Scientist: The target is a carrier domain-containing protein from Pseudomonadota: MEIHEEVLSLLDEVLCLDGRALSFDADTPLLGSLTELDSMAVIAVIQEIETRFGIEVPDDEVDGSSFATVGTVVDFVRRLSHA

The starting binder is a nanobody, numbered sequentially along its chain: QVQLQESGGGLVQPGSSLRLSCAASGFISKRSGLHWVRQAPGKGPEWVSIIFLLLGETNYATSVKGRFSISRDNPSKTLYLQMNSLRPEDSAVYYCARSKRIYGRPYTDPRAFDYRGQGTQVTVSS

Co-folded model of the target and the binder:
């Protein structure tokens, strides 16, 4: 619950979506569909994930496929927060 | 250890083209950008161009936009800078560099980059 809502809030803020991300669901496509999500934006999102969830994202986890949908981002955060 | 080695410089006339190469070895993070930076005698370093490794987007300093093109051959890990319509003010030592993971901005500050090569000299004169 809170990871999903935190991810939506994080996406909205980092990408300057002005509330649009708060209506996204797990199936909402991101990378390749959301024009605001370019390389700089993905890097900024990863940095914010590290800050908000207190985790370190290893380089081998940095992959465009993790950003395919809102759900894949949530799963990514949940997996790395498993400690 | 990462190695970055520049080559392809030379002495050319105004209006000519050159293609610089940067041979890269070792691990370079997908979070990184690869950059070209140039430094003329008596001046500070000037950021020229970036390619982001994650999605392959590029950007350029306004002074070179439309004339220079950055690219990367991912299998060989070679970074290129195609320089067209060269001008005397483009004369400099050109370096390739990688971004550091720096939380302070901006990404175009060449003093925050990781340099490993000696650079390659480009001289544009008649």
């Amino acid at each position: 619950m809170e990871i999903h809502e935190e991810v939506l809030s994080l996406l909205d803020e980092v990408l300057c979506l002005d509330g649009r991300a708060l209506s996204f669901d797990a199936d909402t496509p991101l990378l390749g569909s959301l024009t605001e999500l370019d390389s700089m934006a993905v890097i900024a999102v990863i940095q914010e994930i590290e800050t908000r969830f207190g985790i370190e994202v290893p380089d081998d986890e940095v992959d465009g496929s993790s950003f395919a949908t809102v759900g894949t981002v949530v799963d990514f955060v949940r997996r790395l927060s498993h400690a | 250890q990462v190695q970055l080695q520049e080559s392809g410089g030379g002495l050319v006339q105004p209006g000519s083209s050159l293609r610089l190469s940067c041979a890269a070895s070792g691990f370079i993070s997908k979070r990184s950008g690869l950059h070209w930076v140039r430094q003329a005698p008596g001046k500070g370093p000037e950021w020229v161009s970036i390619i982001f490794l994650l999605l392959g987007e590029t950007n350029y300093a306004t002074s070179v936009k439309g004339r220079f093109s950055i690219s990367r051959d991912n299998p060989s890990k070679t970074l290129y800078l195609q320089m067209n319509s060269l001008r005397p003010e483009d004369s400099a030592v050109y370096y390739c560099a990688r971004s550091k993971r720096i939380y302070g901005r901006p990404y175009t500050d060449p003093r925050a980059f990781d340099y490993r090569g000696q650079g390659t000299q480009v001289t544009v004169s008649s």

Colleague: Every structure and binding outcome here is computed, not measured.

Scientist: The first trial is L54E. The binder's Leu54, in CDR2, rests against the target's Ser39, Val42 and Val62. What happens?

Colleague: The variant is predicted to bind far more weakly than the start, and it has no reliable pose. A charged carboxylate probably fares badly beside two valines, where it would shed water without finding a charged partner.

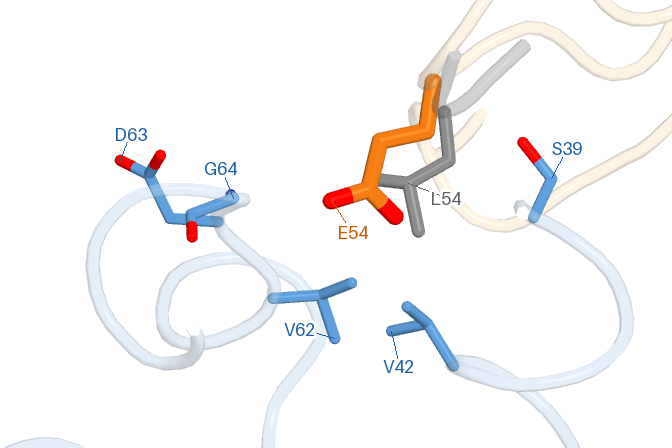
L54E is overlaid on the earlier pose near target Ser39, Val42 and Val62, with the old side chain gray, the new one orange and target residues blue. Only one of the repeated predictions is pictured each time, with dashes for its possible hydrogen bonds; only those that persist from model to model count as bonds in the text.

Scientist: What about R31S+Y107L? In CDR1, Arg31 forms a salt bridge with target Glu50, hydrogen-bonds to the backbone of target Val57 and touches Val62. In CDR3, Tyr107 meets target Met40.

Colleague: Predicted binding is much weaker, with no trustworthy placement. Serine is probably too short to replace arginine's polar links, but the effects of the two substitutions can't be separated.

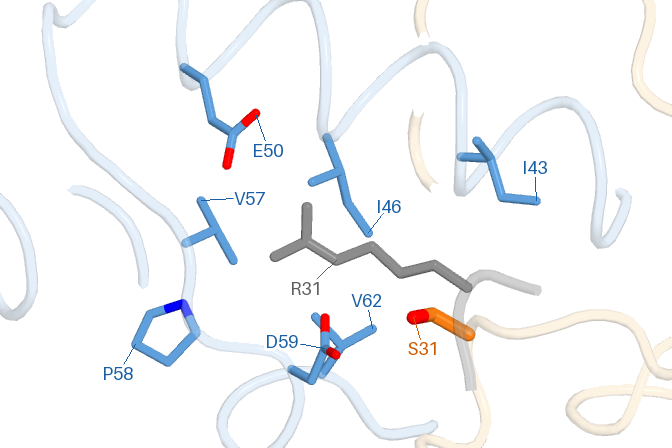
R31S is shown with target Glu50, Val57 and Val62.

Scientist: And L55W? Leu55, in CDR2, lies against the target's Leu31, Asp38 and Ser39, and its backbone hydrogen-bonds to that serine.

Colleague: This is predicted to bind far more weakly than the start. No dependable pose emerges, so I can only infer that the bulky indole fits poorly where leucine sat.

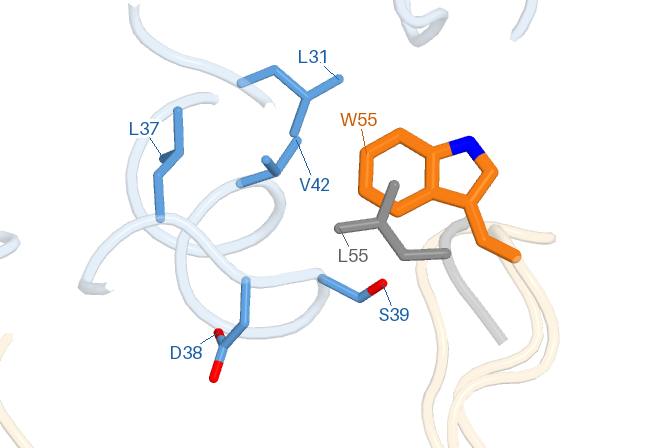
L55W is shown with target Leu31, Asp38 and Ser39.

Scientist: Take F27A+E57L. Phe27, in CDR1, touches target Asp59. Glu57, in CDR2, leans on target Ser39 and hydrogen-bonds to its side chain and backbone, close to the like charge of Asp38.

Colleague: Expected binding drops steeply, and the model can't settle on a pose. Losing the ring's contact and the hydrogen bonds may outweigh any relief from repulsion, though either substitution could be responsible.

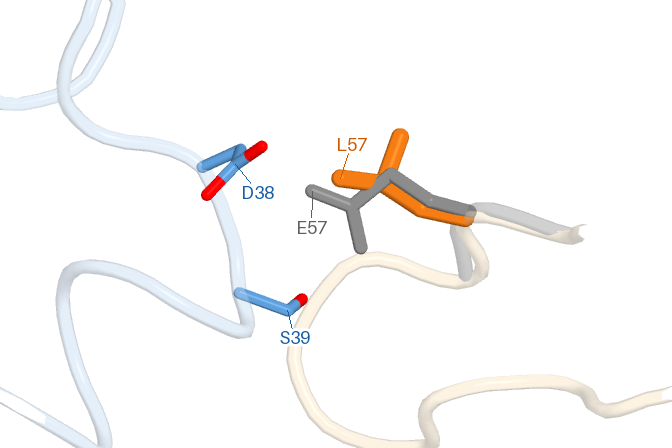
E57L is overlaid on the earlier pose beside target Asp38 and Ser39.

Scientist: How does K30F do? Lys30, in CDR1, touches target Val62 and hydrogen-bonds to its backbone.

Colleague: Predicted binding is about the same, so the start remains the running best. Phe30 contacts target Ile43, Ile46, Asp59 and Val62, but the hydrogen bond goes, as does binder Arg31's contact with Val62. The gains and losses may simply cancel.

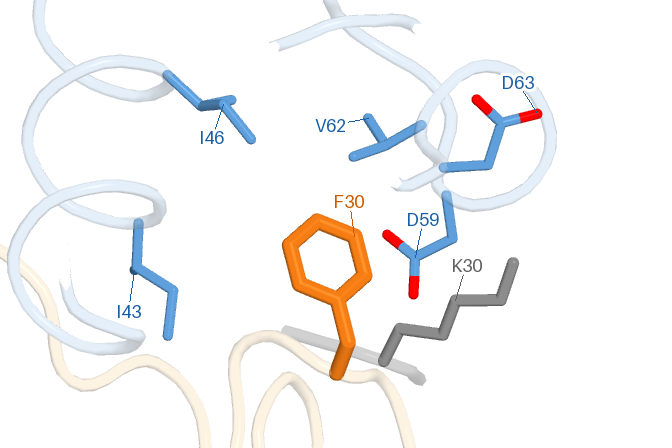
K30F is shown with target Ile43, Ile46, Asp59 and Val62.

Scientist: What of L55I, at the binder leucine beside target Leu31, Asp38 and Ser39?

Colleague: It is predicted to bind much more weakly, without a credible pose. Isoleucine matches leucine in size but branches nearer the backbone, which suggests that shape matters here as well as hydrophobicity.

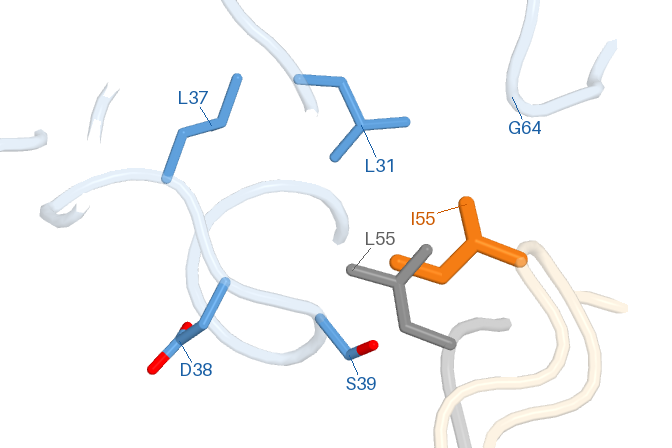
L55I is shown with target Leu31, Asp38 and Ser39.

Scientist: Next is L54I+Y103W. Binder Leu54 touches target Ser39, Val42 and Val62, while Tyr103, in CDR3, rests on target Gln47.

Colleague: The pair is predicted to bind more tightly and becomes the running best. Ile54 keeps leucine's partners and adds target Ile43, while Trp103 stays on Gln47. Binder Lys30 gains contact with target Asp59. Binder Leu55 loses its backbone hydrogen bond to target Ser39, and binder Glu57 no longer presses on Ser39 or sits near Asp38. Fuller hydrophobic packing and less repulsion may help, but neither substitution can take the credit alone.

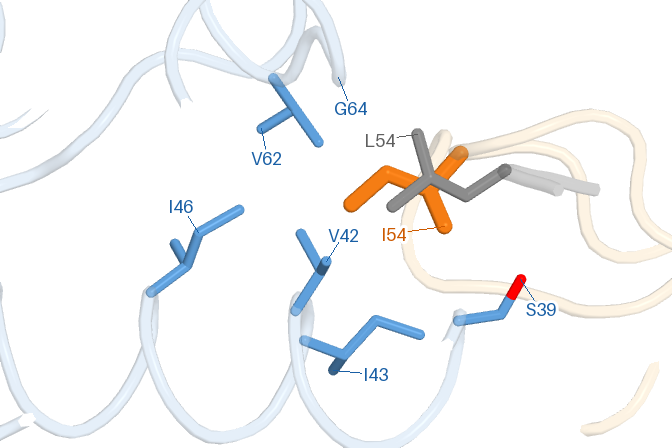
L54I is shown with target Ser39, Val42, Ile43 and Val62.

Scientist: Then R101L? Arg101, in CDR3, pairs with target Glu50 in the starting design, but has no stable contact in the running best.

Colleague: Tighter binding is predicted, and the substitution is carried forward. Leu101 settles against target Met40 and Ile43, while binder Ile102 gives up its contact with Ile43. A nonpolar side chain probably suits this greasy stretch of helix better than an unpaired charge.

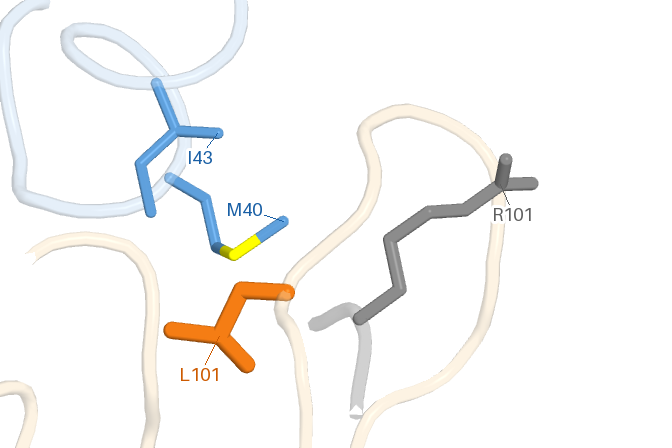
R101L is shown with target Met40 and Ile43.

Scientist: What does W103P do? The binder's Trp103 now touches target Ala44, and its backbone hydrogen-bonds to Gln47.

Colleague: This variant is predicted to bind more tightly and takes over as the running best. Pro103 lacks that hydrogen bond but nestles against target Ile43, Ala44 and Gln47. Its compact ring may fit the helix surface closely and also stiffen CDR3.

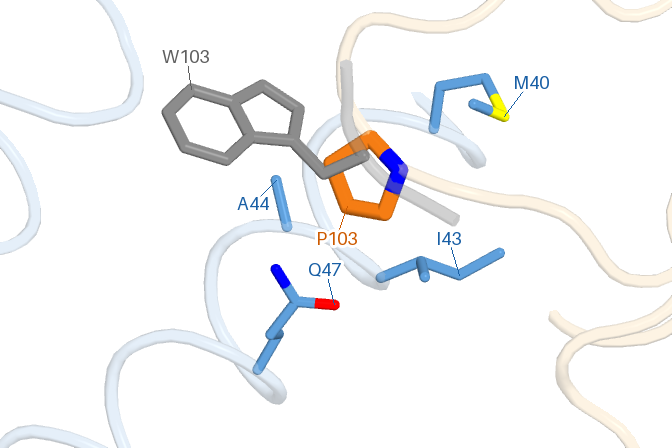
W103P is shown with target Met40, Ile43, Ala44 and Gln47.

Scientist: Consider F52V+L55T, both in CDR2. Phe52 covers target Ser39 and Met40, and Leu55 touches target Leu31 and Ser39.

Colleague: Modelled binding is far weaker than for the running best. Both new residues touch target Ser39, and Thr55 hydrogen-bonds to it, but their contacts with Met40 and Leu31 are gone. Binder Ile54 gains a backbone-to-backbone hydrogen bond with target Gly64 while leaving Ser39 and Ile43. For the pair as a whole, the new hydrogen bonds apparently don't repay the lost packing.

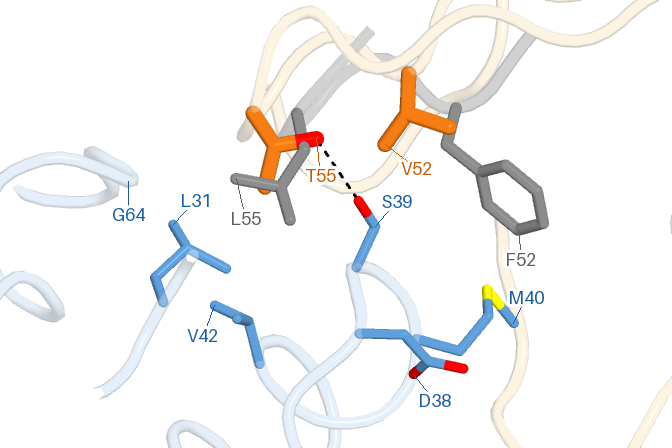
F52V+L55T is shown with target Leu31, Ser39, Met40 and Gly64.

Scientist: And I102Y? Ile102, in CDR3, only grazes target Met40.

Colleague: The prediction is essentially unchanged, so isoleucine stays. Tyrosine makes the same glancing contact, so its ring probably has little to engage.

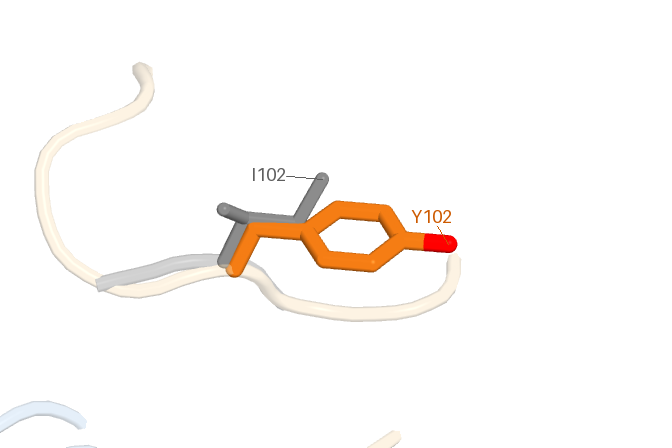
I102Y is shown with no target residue close enough to draw.

Scientist: How about L55I+P103E? Binder Leu55 meets target Leu31 and Ser39, and binder Pro103 meets target Ile43, Ala44 and Gln47.

Colleague: It is predicted to bind more weakly and is set aside. Ile55 keeps both of leucine's partners here. Glu103 touches Ala44 and hydrogen-bonds through its backbone to Gln47, but neither it nor binder Ile54 reaches target Ile43. Binder Glu57 also returns near target Asp38. Uncovering Ile43 may contribute, though L55I alone hurt the starting design, so glutamate can't be singled out.

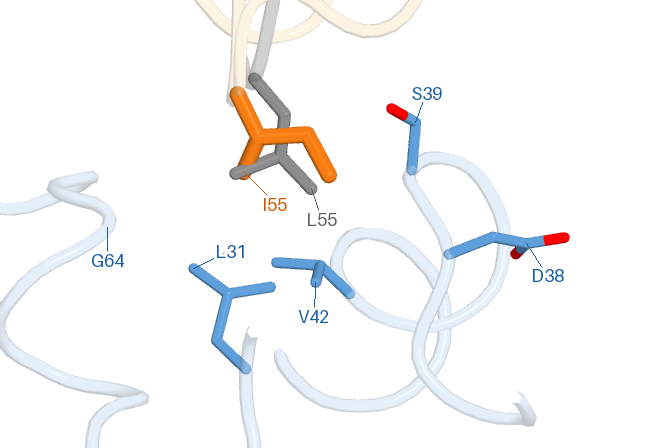
L55I is shown with target Leu31, Asp38 and Ser39.

Scientist: What happens with I102S, at the binder isoleucine that skims target Met40?

Colleague: Predicted binding holds about level, and the running best stands. Serine also just brushes Met40. Since large and small side chains fare alike, this one probably contributes little.

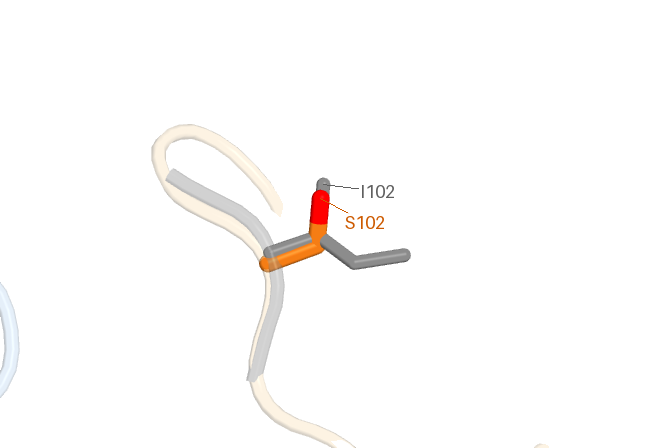
I102S is shown with no target residue near enough to include.

Scientist: And S29T? Ser29, in CDR1, hydrogen-bonds to target Asp59.

Colleague: There is no appreciable change in predicted binding, and serine is kept. Thr29 makes only faint contact with Asp59, which suggests the hydrogen bond is worth little, perhaps because water can replace it.

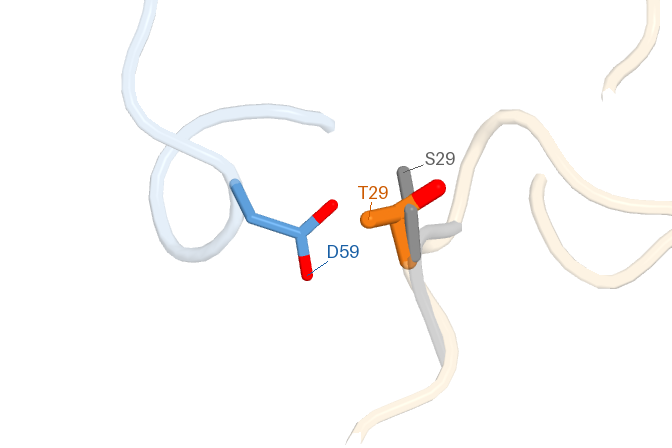
S29T is shown with target Asp59.

Scientist: Take R31V+E57N. Binder Arg31 has its salt bridge to target Glu50, its bond to the target's Val57 backbone and its contact with Val62. Binder Glu57 hydrogen-bonds to the side chain and backbone of target Ser39.

Colleague: The pair is predicted to bind far more weakly. Val31 trades all of arginine's partners for target Ile43, and Asn57 keeps only the bond to Ser39's side chain. The missing polar links are a likely cause. Both trials that remove Arg31 fare badly, although neither isolates it.

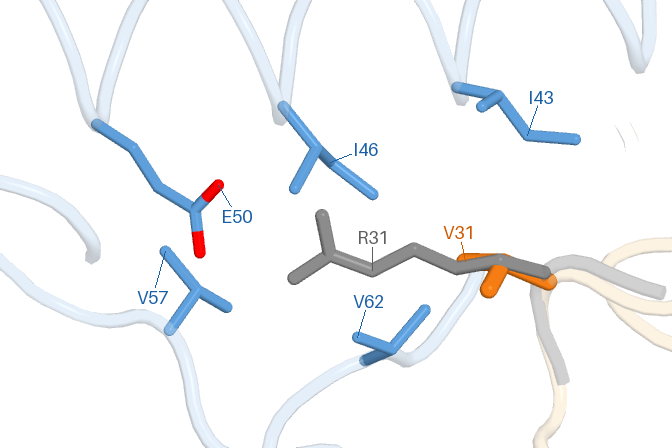
R31V is shown with target Ile43, Glu50, Val57 and Val62.

Scientist: What about F52R, at the binder ring lying on target Ser39 and Met40?

Colleague: Much weaker binding is predicted. Arg52 keeps Ser39 but loses Met40, which binder Pro103 now touches. Binder Glu57 presses on Ser39 and comes near target Asp38's like charge. Methionine's nonpolar side chain probably suits an aromatic neighbor here better than a charged one.

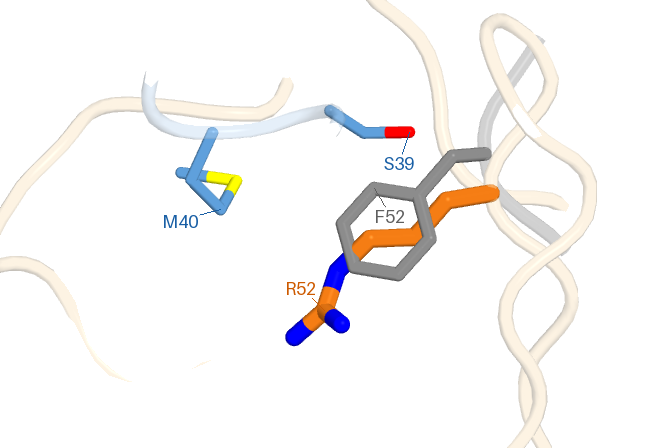
F52R is shown with target Ser39 and Met40.

Scientist: And R105N? Arg105, in CDR3, hardly reaches target Met40.

Colleague: It is predicted to bind about as tightly as the running best, so arginine remains. Asn105 is just as peripheral, and the charge seems to matter little there.

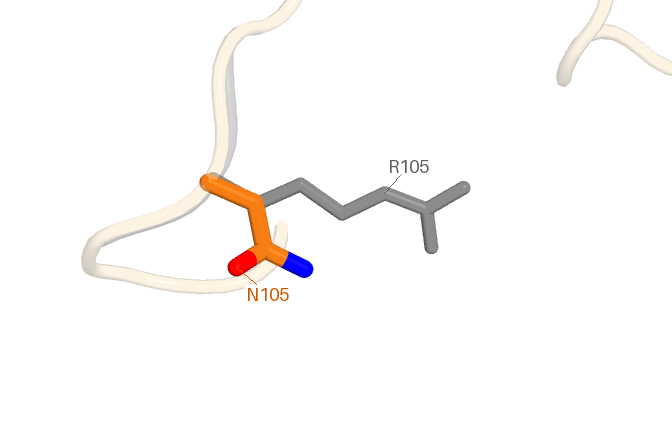
R105N is shown with no target residue within drawing range.

Scientist: Which design ranks highest overall?

Colleague: The one carrying L54I+R101L+Y103P relative to the start. It has a confidently modelled interface and is predicted to bind far more tightly than the starting design. Its sequence is: QVQLQESGGGLVQPGSSLRLSCAASGFISKRSGLHWVRQAPGKGPEWVSIIFLILGETNYATSVKGRFSISRDNPSKTLYLQMNSLRPEDSAVYYCARSKLIPGRPYTDPRAFDYRGQGTQVTVSS

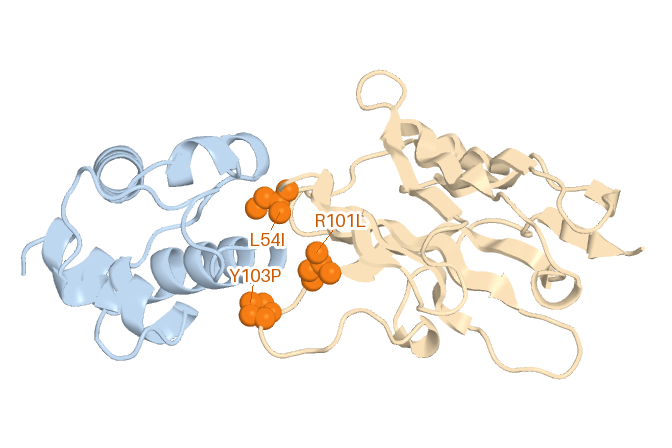
The whole final complex is shown with the target pale blue, the binder pale orange and the side chains that differ from the start as orange spheres.

Scientist: So what does this target want from a binder?

Colleague: The predictions favor well-fitted nonpolar side chains over the target's helical surface from Ser39 to Gln47 and the neighboring Leu31 and Val62. In the binder's CDR2, that means aromatic Phe52 on Met40, aliphatic Ile54 among Val42, Ile43 and Val62, and Leu55 against Leu31. In CDR3, it means Leu101 on Met40 and Ile43, and compact Pro103 on Ile43, Ala44 and Gln47.

Around that patch, they favor keeping binder Arg31 paired with target Glu50 and binder Glu57 bonded to target Ser39, though that evidence comes from paired substitutions. Binder positions 29, 30, 102 and 105 tolerate the replacements tried, without a gain. The predictions disfavor glutamate at 54, arginine at 52 and replacing Leu55, even with its isomer isoleucine.